The nanobody covers a mostly helical face of a Streptomyces tetratricopeptide repeat protein, where leucines and alanines lie among charged side chains.

The target sequence is: MLRTLAEIRFAMGDREPALELFGRAVLIYRELGSWIEEDRALDLQADALVMAGRKADAVAALERVMALRELMGGMGLAEVRDRLESLR

The starting nanobody is: QVKLQQSGGGLVQPGGSLRLSCAASESILSVSAMGWYRQAPGNQRELVATISKNGNTLYADSVKGRFTISRDNAKNTVYLQMNNLEPGDTAVYYCNLEKDESIYGFDHYWGQGTQVTVSS

A model of the two together, with the target as the first chain:
């Protein structure tokens, strides 16, 4: 799975390849309508973006995570709001 | 740099219909997600509907069955058909487009906003 490979590369310190793989995973999940998996891939992408010093990009990813969670019944909204606040 | 031009808002009575349009300055064939957000005064902006490149859609519970998002790739335009409008739908509506242009996530492009007012 692209997400799993991205997680492994991120843990190994291969940040730019990991970022590319997270982006590809998000695209695939959108194409499949797999909103839960898109949410999870974006969440992990945001972590990788923070570690790469890309806070504004991480905020954008988390804003979509928040939007998706609002549409999917609201689970985990407080968590993503806290993360957004800590980055702003 | 993608430019998004919105149209179709206005004043309508409860129960009425409006169709919002958002025309992009370039092809949307490869655009991964487009959507409509709305913001009422004093509230946070909220996603109302999103549509993927393949036409998969997701809606806020508050608009399900009343609003329909669609895209016309030949016209590079995304639409929001809004039926059975309620005063609670009053807001500025913004279209949004996400492009994959870098490894640093998605670039977001926003329309200028379109006022929708449902008078009581």
């Amino acid at each position: 799975m692209l997400r799993t490979l991205a997680e492994i590369r991120f843990a190994m310190g291969d940040r730019e390849p990991a970022l590319e793989l997270f982006g590809r995973a998000v695209l695939i999940y959108r194409e499949l309508g797999s909103w839960i998996e898109e949410d999870r891939a974006l969440d992990l992408q945001a972590d990788a973006l923070v570690m790469a010093g890309r806070k504004a990009d991480a905020v954008a990813a988390l804003e979509r995570v928040m939007a998706l969670r609002e549409l999917m019944g609201g689970m985990g909204l407080a968590e993503v709001r806290d993360r957004l606040e800590s980055l702003r | 740099q993608v430019k998004l031009q919105q149209s179709g808002g206005g004043l309508v009575q409860p129960g009425g219909s409006l169709r919002l349009s958002c025309a992009a300055s370039e092809s949307i064939l490869s655009v991964s997600a487009m959507g409509w957000y709305r913001q009422a005064p004093g509230n946070q902006r909220e996603l109302v509907a999103t549509i993927s490149k393949n036409g998969n859609t997701l809606y806020a519970d508050s608009v399900k069955g009343r609003f329909t998002i669609s895209r016309d790739n030949a016209k590079n335009t995304v639409y929001l058909q809004m039926n059975n409008l309620e005063p609670g739908d009053t807001a500025v509506y913004y279209c949004n487009l996400e492009k994959d242009e870098s490894i640093y996530g998605f670039d977001h492009y926003w329309g200028q906003g379109t006022q929708v007012t449902v008078s009581s």

Numbering runs sequentially along each chain, with no antibody scheme. All structures and outcomes here are computed, and none is a measurement. Each variant makes two swaps in the template, the best nanobody so far, so neither swap can take sole credit or blame.

The first variant combines K53R in CDR2 with S102H in CDR3. K53 rests against the target's E31, while S102 has no steady partner. Predicted binding is improved, and this becomes the template. R53 forms a salt bridge with E31, a plausible source of the gain, and H102 stays unengaged. Elsewhere in CDR3, H108 reaches the target's A60, though D100 and Y104 lose some packing.

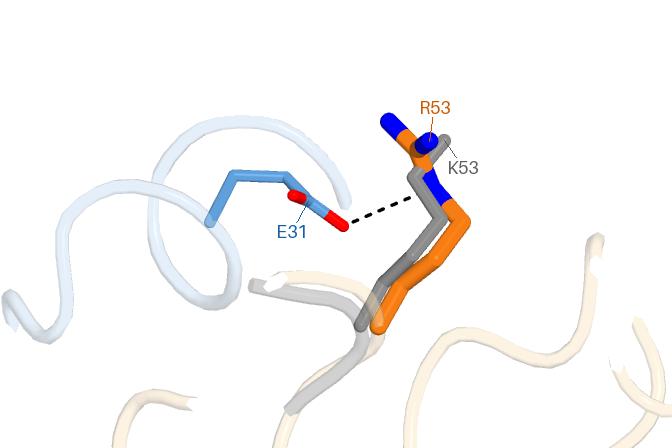
K53R beside target E31, with the old side chain gray, the new one orange and target residues blue. Only one of the repeated predictions is pictured each time, with dashes for its possible hydrogen bonds; only those that persist from model to model count as bonds in the text.

A33K in CDR1 comes with Y59R in CDR2. A33 sits against the target's R30, and Y59 grazes its L71. The pair is predicted to diminish binding sharply. The model cannot place this nanobody reliably, perhaps because lysine crowds and repels R30.

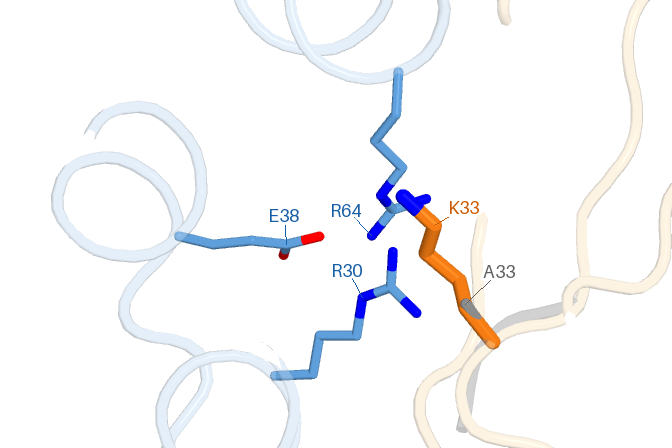
A33K overlaid on the template's pose, near target R30, E38 and R64.

E98F and H108R both alter CDR3. E98 forms salt bridges with the target's R30 and R64, while H108 touches its A60 and hydrogen-bonds to that backbone. This is a far poorer predicted binder, with no dependable pose. Phenylalanine probably leaves both arginines without their countercharge.

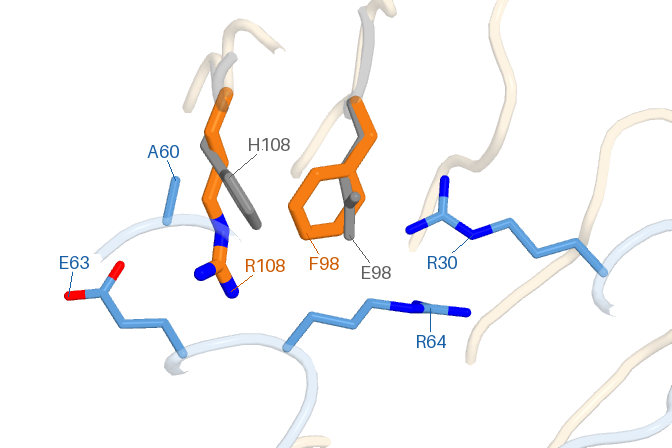
E98F and H108R overlaid on the template's pose, with target R30, A60, E63 and R64.

Next are S32N in CDR1 and Y104I in CDR3. S32 hydrogen-bonds to the target's R30, and Y104 leans on its R54. The variant is predicted to bind more tightly and becomes the template, keeping R53 and H102. The pose shifts: N32 meets target L27, while I104 nestles against L19, L49 and A52 and hydrogen-bonds to R54 through its own backbone. A compact, greasy side chain likely suits that nonpolar patch. Framework R45 also gains a salt bridge to target E63.

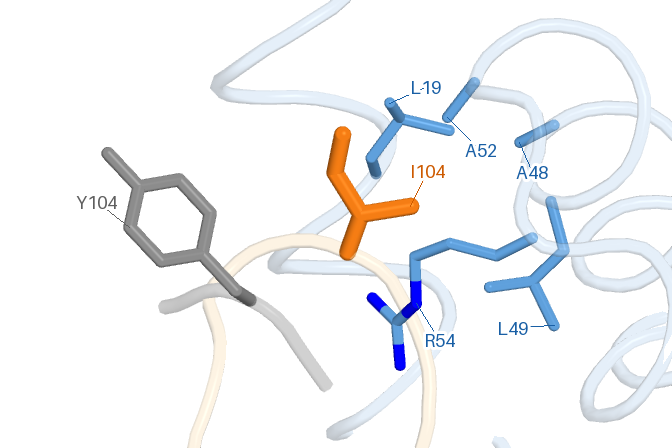
Y104I with the old binder overlaid on the new pose, among target L19, L49, A52 and R54.

F106H is paired with H108K. F106 covers the target's G23, V26 and L27, and H108 now lies against its D57 and A60. Predicted binding is greatly reduced, and no trustworthy pose emerges. Histidine may be too polar for the surface that phenylalanine covers.

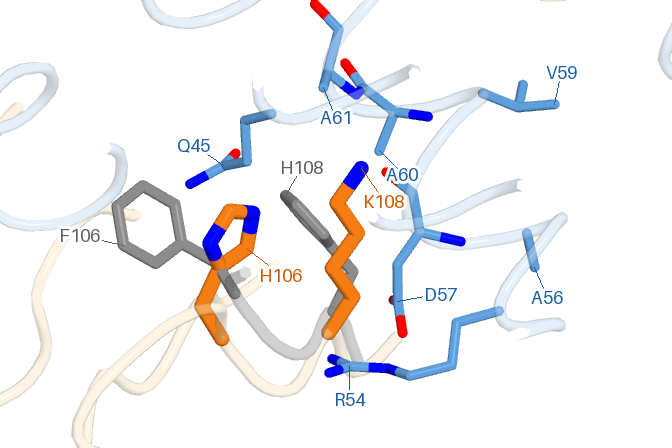
F106H and H108K overlaid on the template's pose, near target Q45, R54, D57 and A60.

N56G and I104D change a CDR2 residue that hydrogen-bonds to the backbone of target E31, and the isoleucine on the nonpolar patch. By the model, this variant is much less likely to bind. Its placement is uncertain, but burying aspartate among leucines should be costly, and glycine offers no side chain for hydrogen bonding.

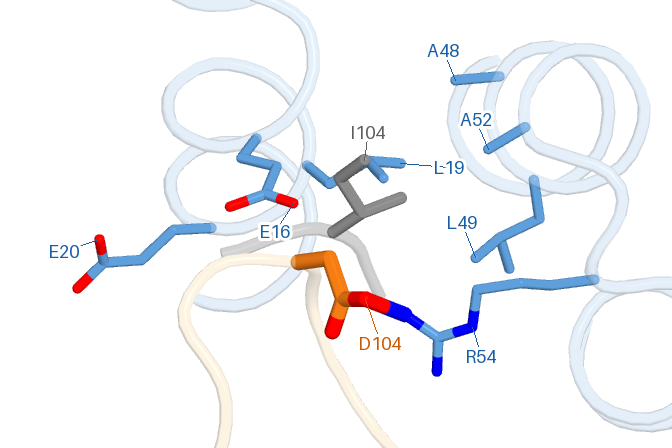
I104D among target L19, L49, A52 and R54.

Another variant tries S52K in CDR2 and D107S in CDR3. S52 brushes the target's R30, while D107 forms a salt bridge with its R54 and sits near its like-charged D57. Predicted binding is heavily reduced, with no settled pose. Losing the bridge and bringing lysine toward R30 may outweigh any relief near D57.

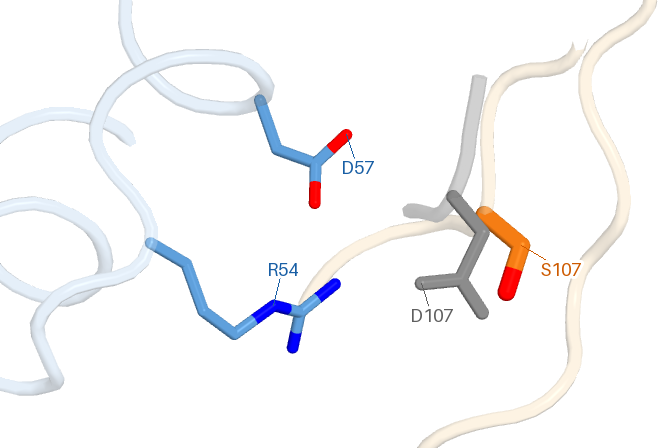
D107S overlaid on the template's pose, beside target R54 and D57.

N32V and E98D replace the asparagine against target L27 and the glutamate bridging to target R30. The result is predicted to bind far more weakly and cannot be docked convincingly. Aspartate keeps the charge but is one carbon shorter, so reach may matter.

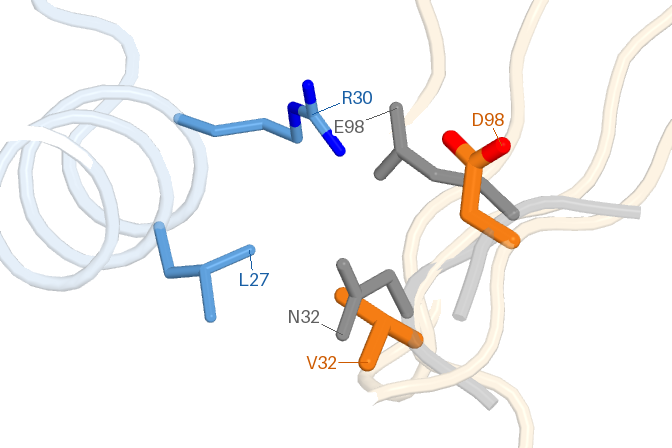
N32V and E98D overlaid on the template's pose, with target L27 and R30.

S52G and G105R involve light contacts: S52 with the target's R30, and G105, in CDR3, with its Q45, L49 and R54. Together they are predicted to diminish binding severely. No reliable pose is found, possibly because arginine adds bulk and positive charge beside R54.

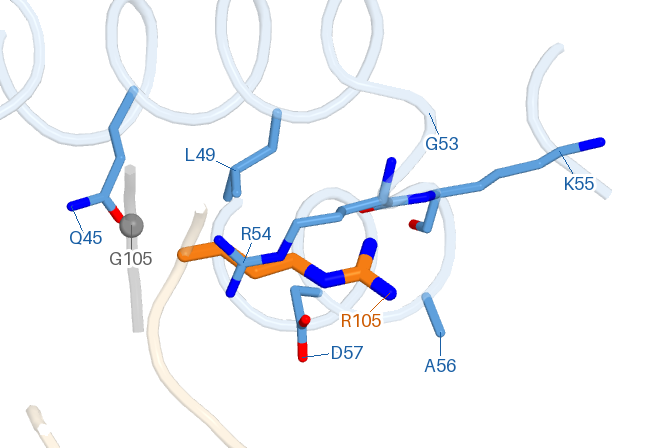
G105R overlaid on the template's pose, near target Q45, L49 and R54.

With Y59L and I104L, the old residues are the tyrosine skimming target L71 and the isoleucine against target L19, L49 and A52. This makes a much poorer predicted binder. The pose moves, leaving L104 on target L32 and L59 just reaching target G76. Side-chain shape may matter as well as greasiness at 104, though the swap at 59 could be responsible.

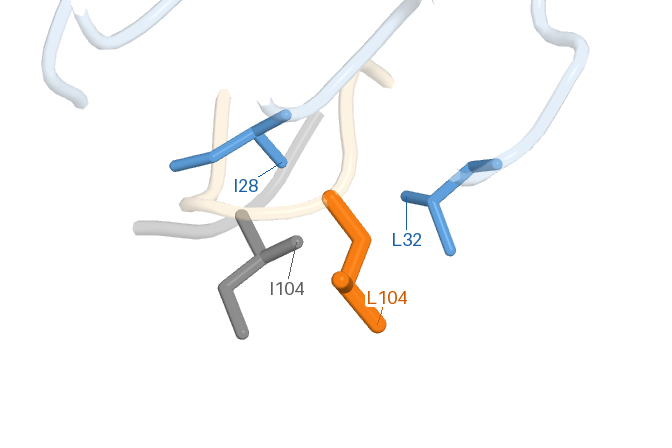
I104L with the old binder overlaid on the new pose, beside target I28 and L32.

H102Q and G105Y change two CDR3 residues that lightly touch the target's R54, with G105 also near its Q45 and L49. Predicted binding is reduced. Q102 has no steady partner, while Y105 settles against target L19, L49 and R54. The binder's I104 loses L49, suggesting that tyrosine competes with its neighbor for the same patch.

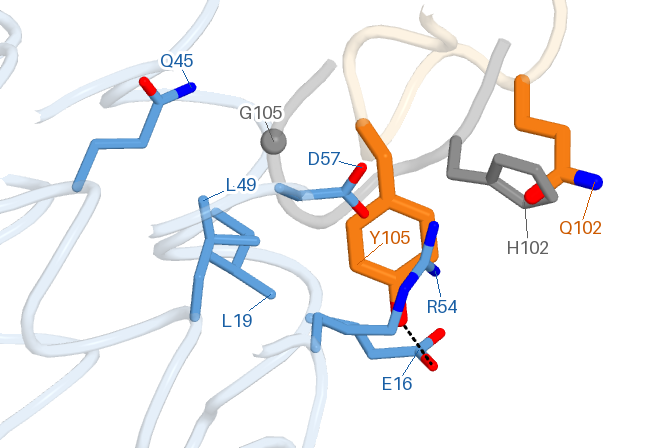
G105Y and H102Q, with target L19, Q45, L49 and R54.

E98Y and F106L replace the salt-bridge partner of target R30 and the ring over target G23, V26 and L27. The model rates this variant far less likely to bind and leaves its position unresolved. Tyrosine lacks the negative charge, and leucine may cover too little surface.

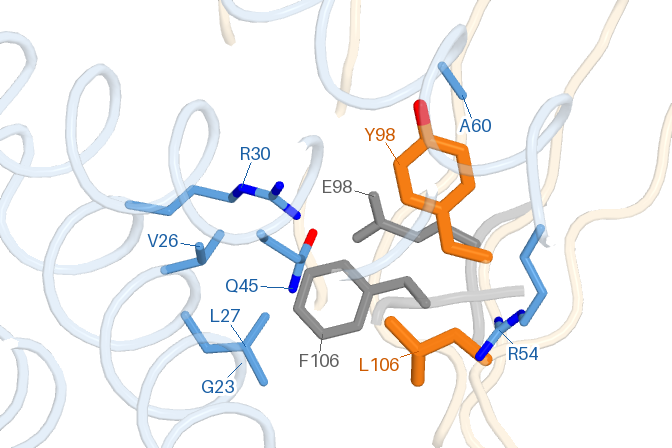
F106L and E98Y overlaid on the template's pose, near target G23, V26, L27 and R30.

L58F in CDR2 accompanies I103V in CDR3. L58 fits among the target's W35, R64, L68 and L71, and I103 lies along its E16 and E20. Much weaker binding is predicted, without a credible pose. Phenylalanine might overfill a snug site while valine gives up some contact.

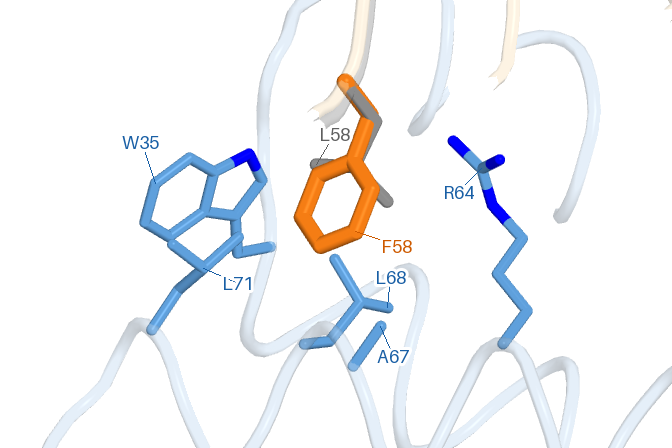
L58F overlaid on the template's pose, among target W35, R64, L68 and L71.

N56R and Y59M both fall in CDR2, where N56 bonds to the backbone of target E31 and Y59 grazes target L71. They are predicted to diminish binding greatly. The pose is unreliable, but arginine may be unable to reproduce asparagine's short-range hydrogen bond.

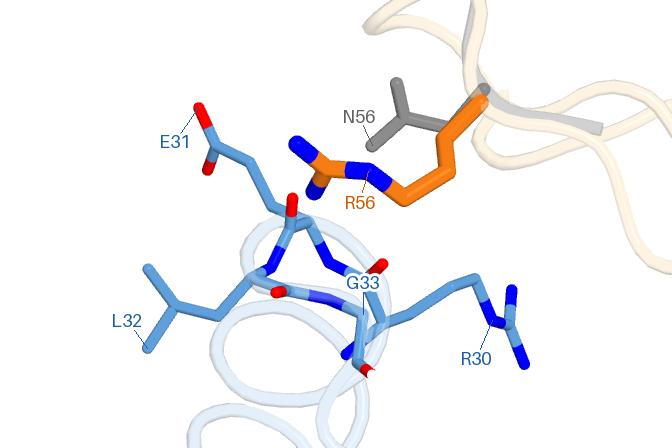
N56R overlaid on the template's pose, near target R30, E31 and G33.

F106I and D107Q alter neighbors, one covering target G23, V26 and L27, the other pairing with target R54. Predicted binding is far lower, and the model finds no convincing arrangement. Giving up both a broad ring and a salt bridge is a likely cause.

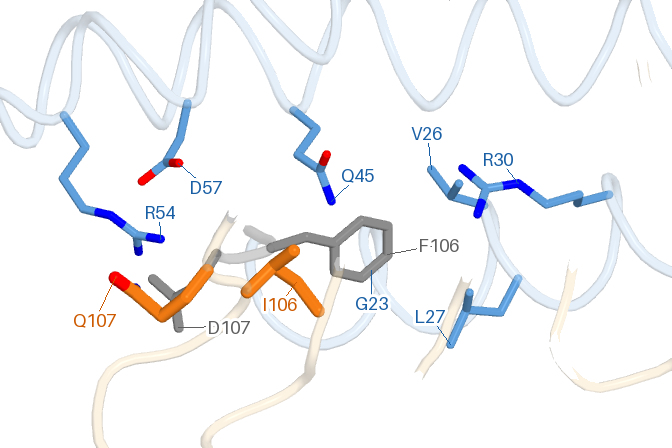
F106I and D107Q overlaid on the template's pose, with target V26, L27, R54 and D57.

N32Y comes with T50Y in CDR2. N32 touches the target's L27, and T50 hydrogen-bonds to its R64. The variant is a far poorer predicted binder, lacking a dependable pose. Two large rings may not fit where small polar side chains sat.

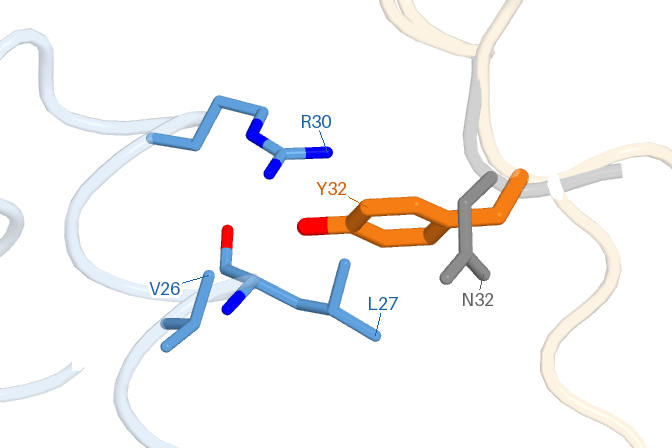
N32Y overlaid on the template's pose, near target V26, L27 and R30.

N56Y and H108I change the residue bonded to the backbone of target E31 and the one against target D57 and A60. This variant is predicted to bind much more weakly, with its placement in doubt. Tyrosine may not preserve asparagine's hydrogen bond, and isoleucine is an awkward neighbor for charged D57.

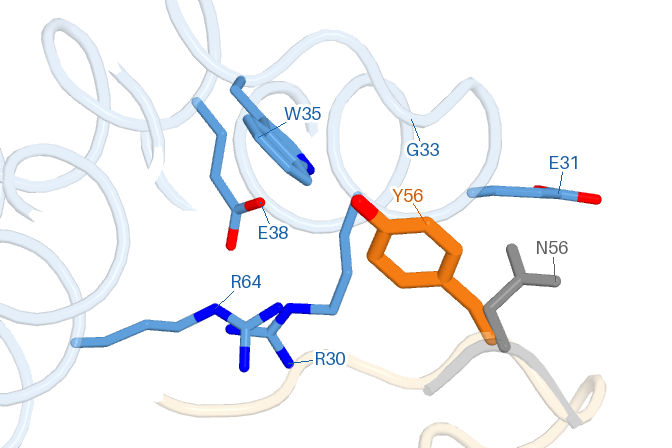
N56Y overlaid on the template's pose, near target R30, E31, G33 and W35.

The best design overall carries S32N, K53R, S102H and Y104I. It is a far better predicted binder than the start, although the model is only moderately confident of its interface.

Its sequence is: QVKLQQSGGGLVQPGGSLRLSCAASESILSVNAMGWYRQAPGNQRELVATISRNGNTLYADSVKGRFTISRDNAKNTVYLQMNNLEPGDTAVYYCNLEKDEHIIGFDHYWGQGTQVTVSS

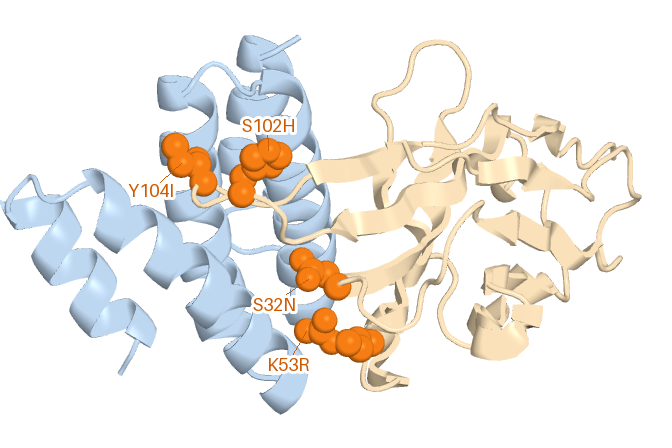
The final complex, with the target pale blue, the binder pale orange and changed side chains as orange spheres.

The predictions favor well-fitted nonpolar side chains on three target patches: isoleucine at binder position 104 for L19, L49 and A52, phenylalanine at 106 for G23, V26 and L27, and leucine at 58 for W35, L68 and L71. Around these, they favor acids facing the target's arginines, with binder E98 at R30 and D107 at R54, and binder R45 opposite target E63. Binder T50 and N56 supply short polar side chains for hydrogen bonds to target R64 and the E31 backbone, and H108 rests against target D57 and A60. R53 and H102 are retained, though R53's salt bridge is not evident in the final pose and H102 makes only slight contact.

As far as paired swaps can show, the predictions argue against charge on the nonpolar patches, new positive charge near target R30 or R54, shortening or neutralizing the binder's paired acids, and extra bulk at binder positions 50, 56, 58 and 105.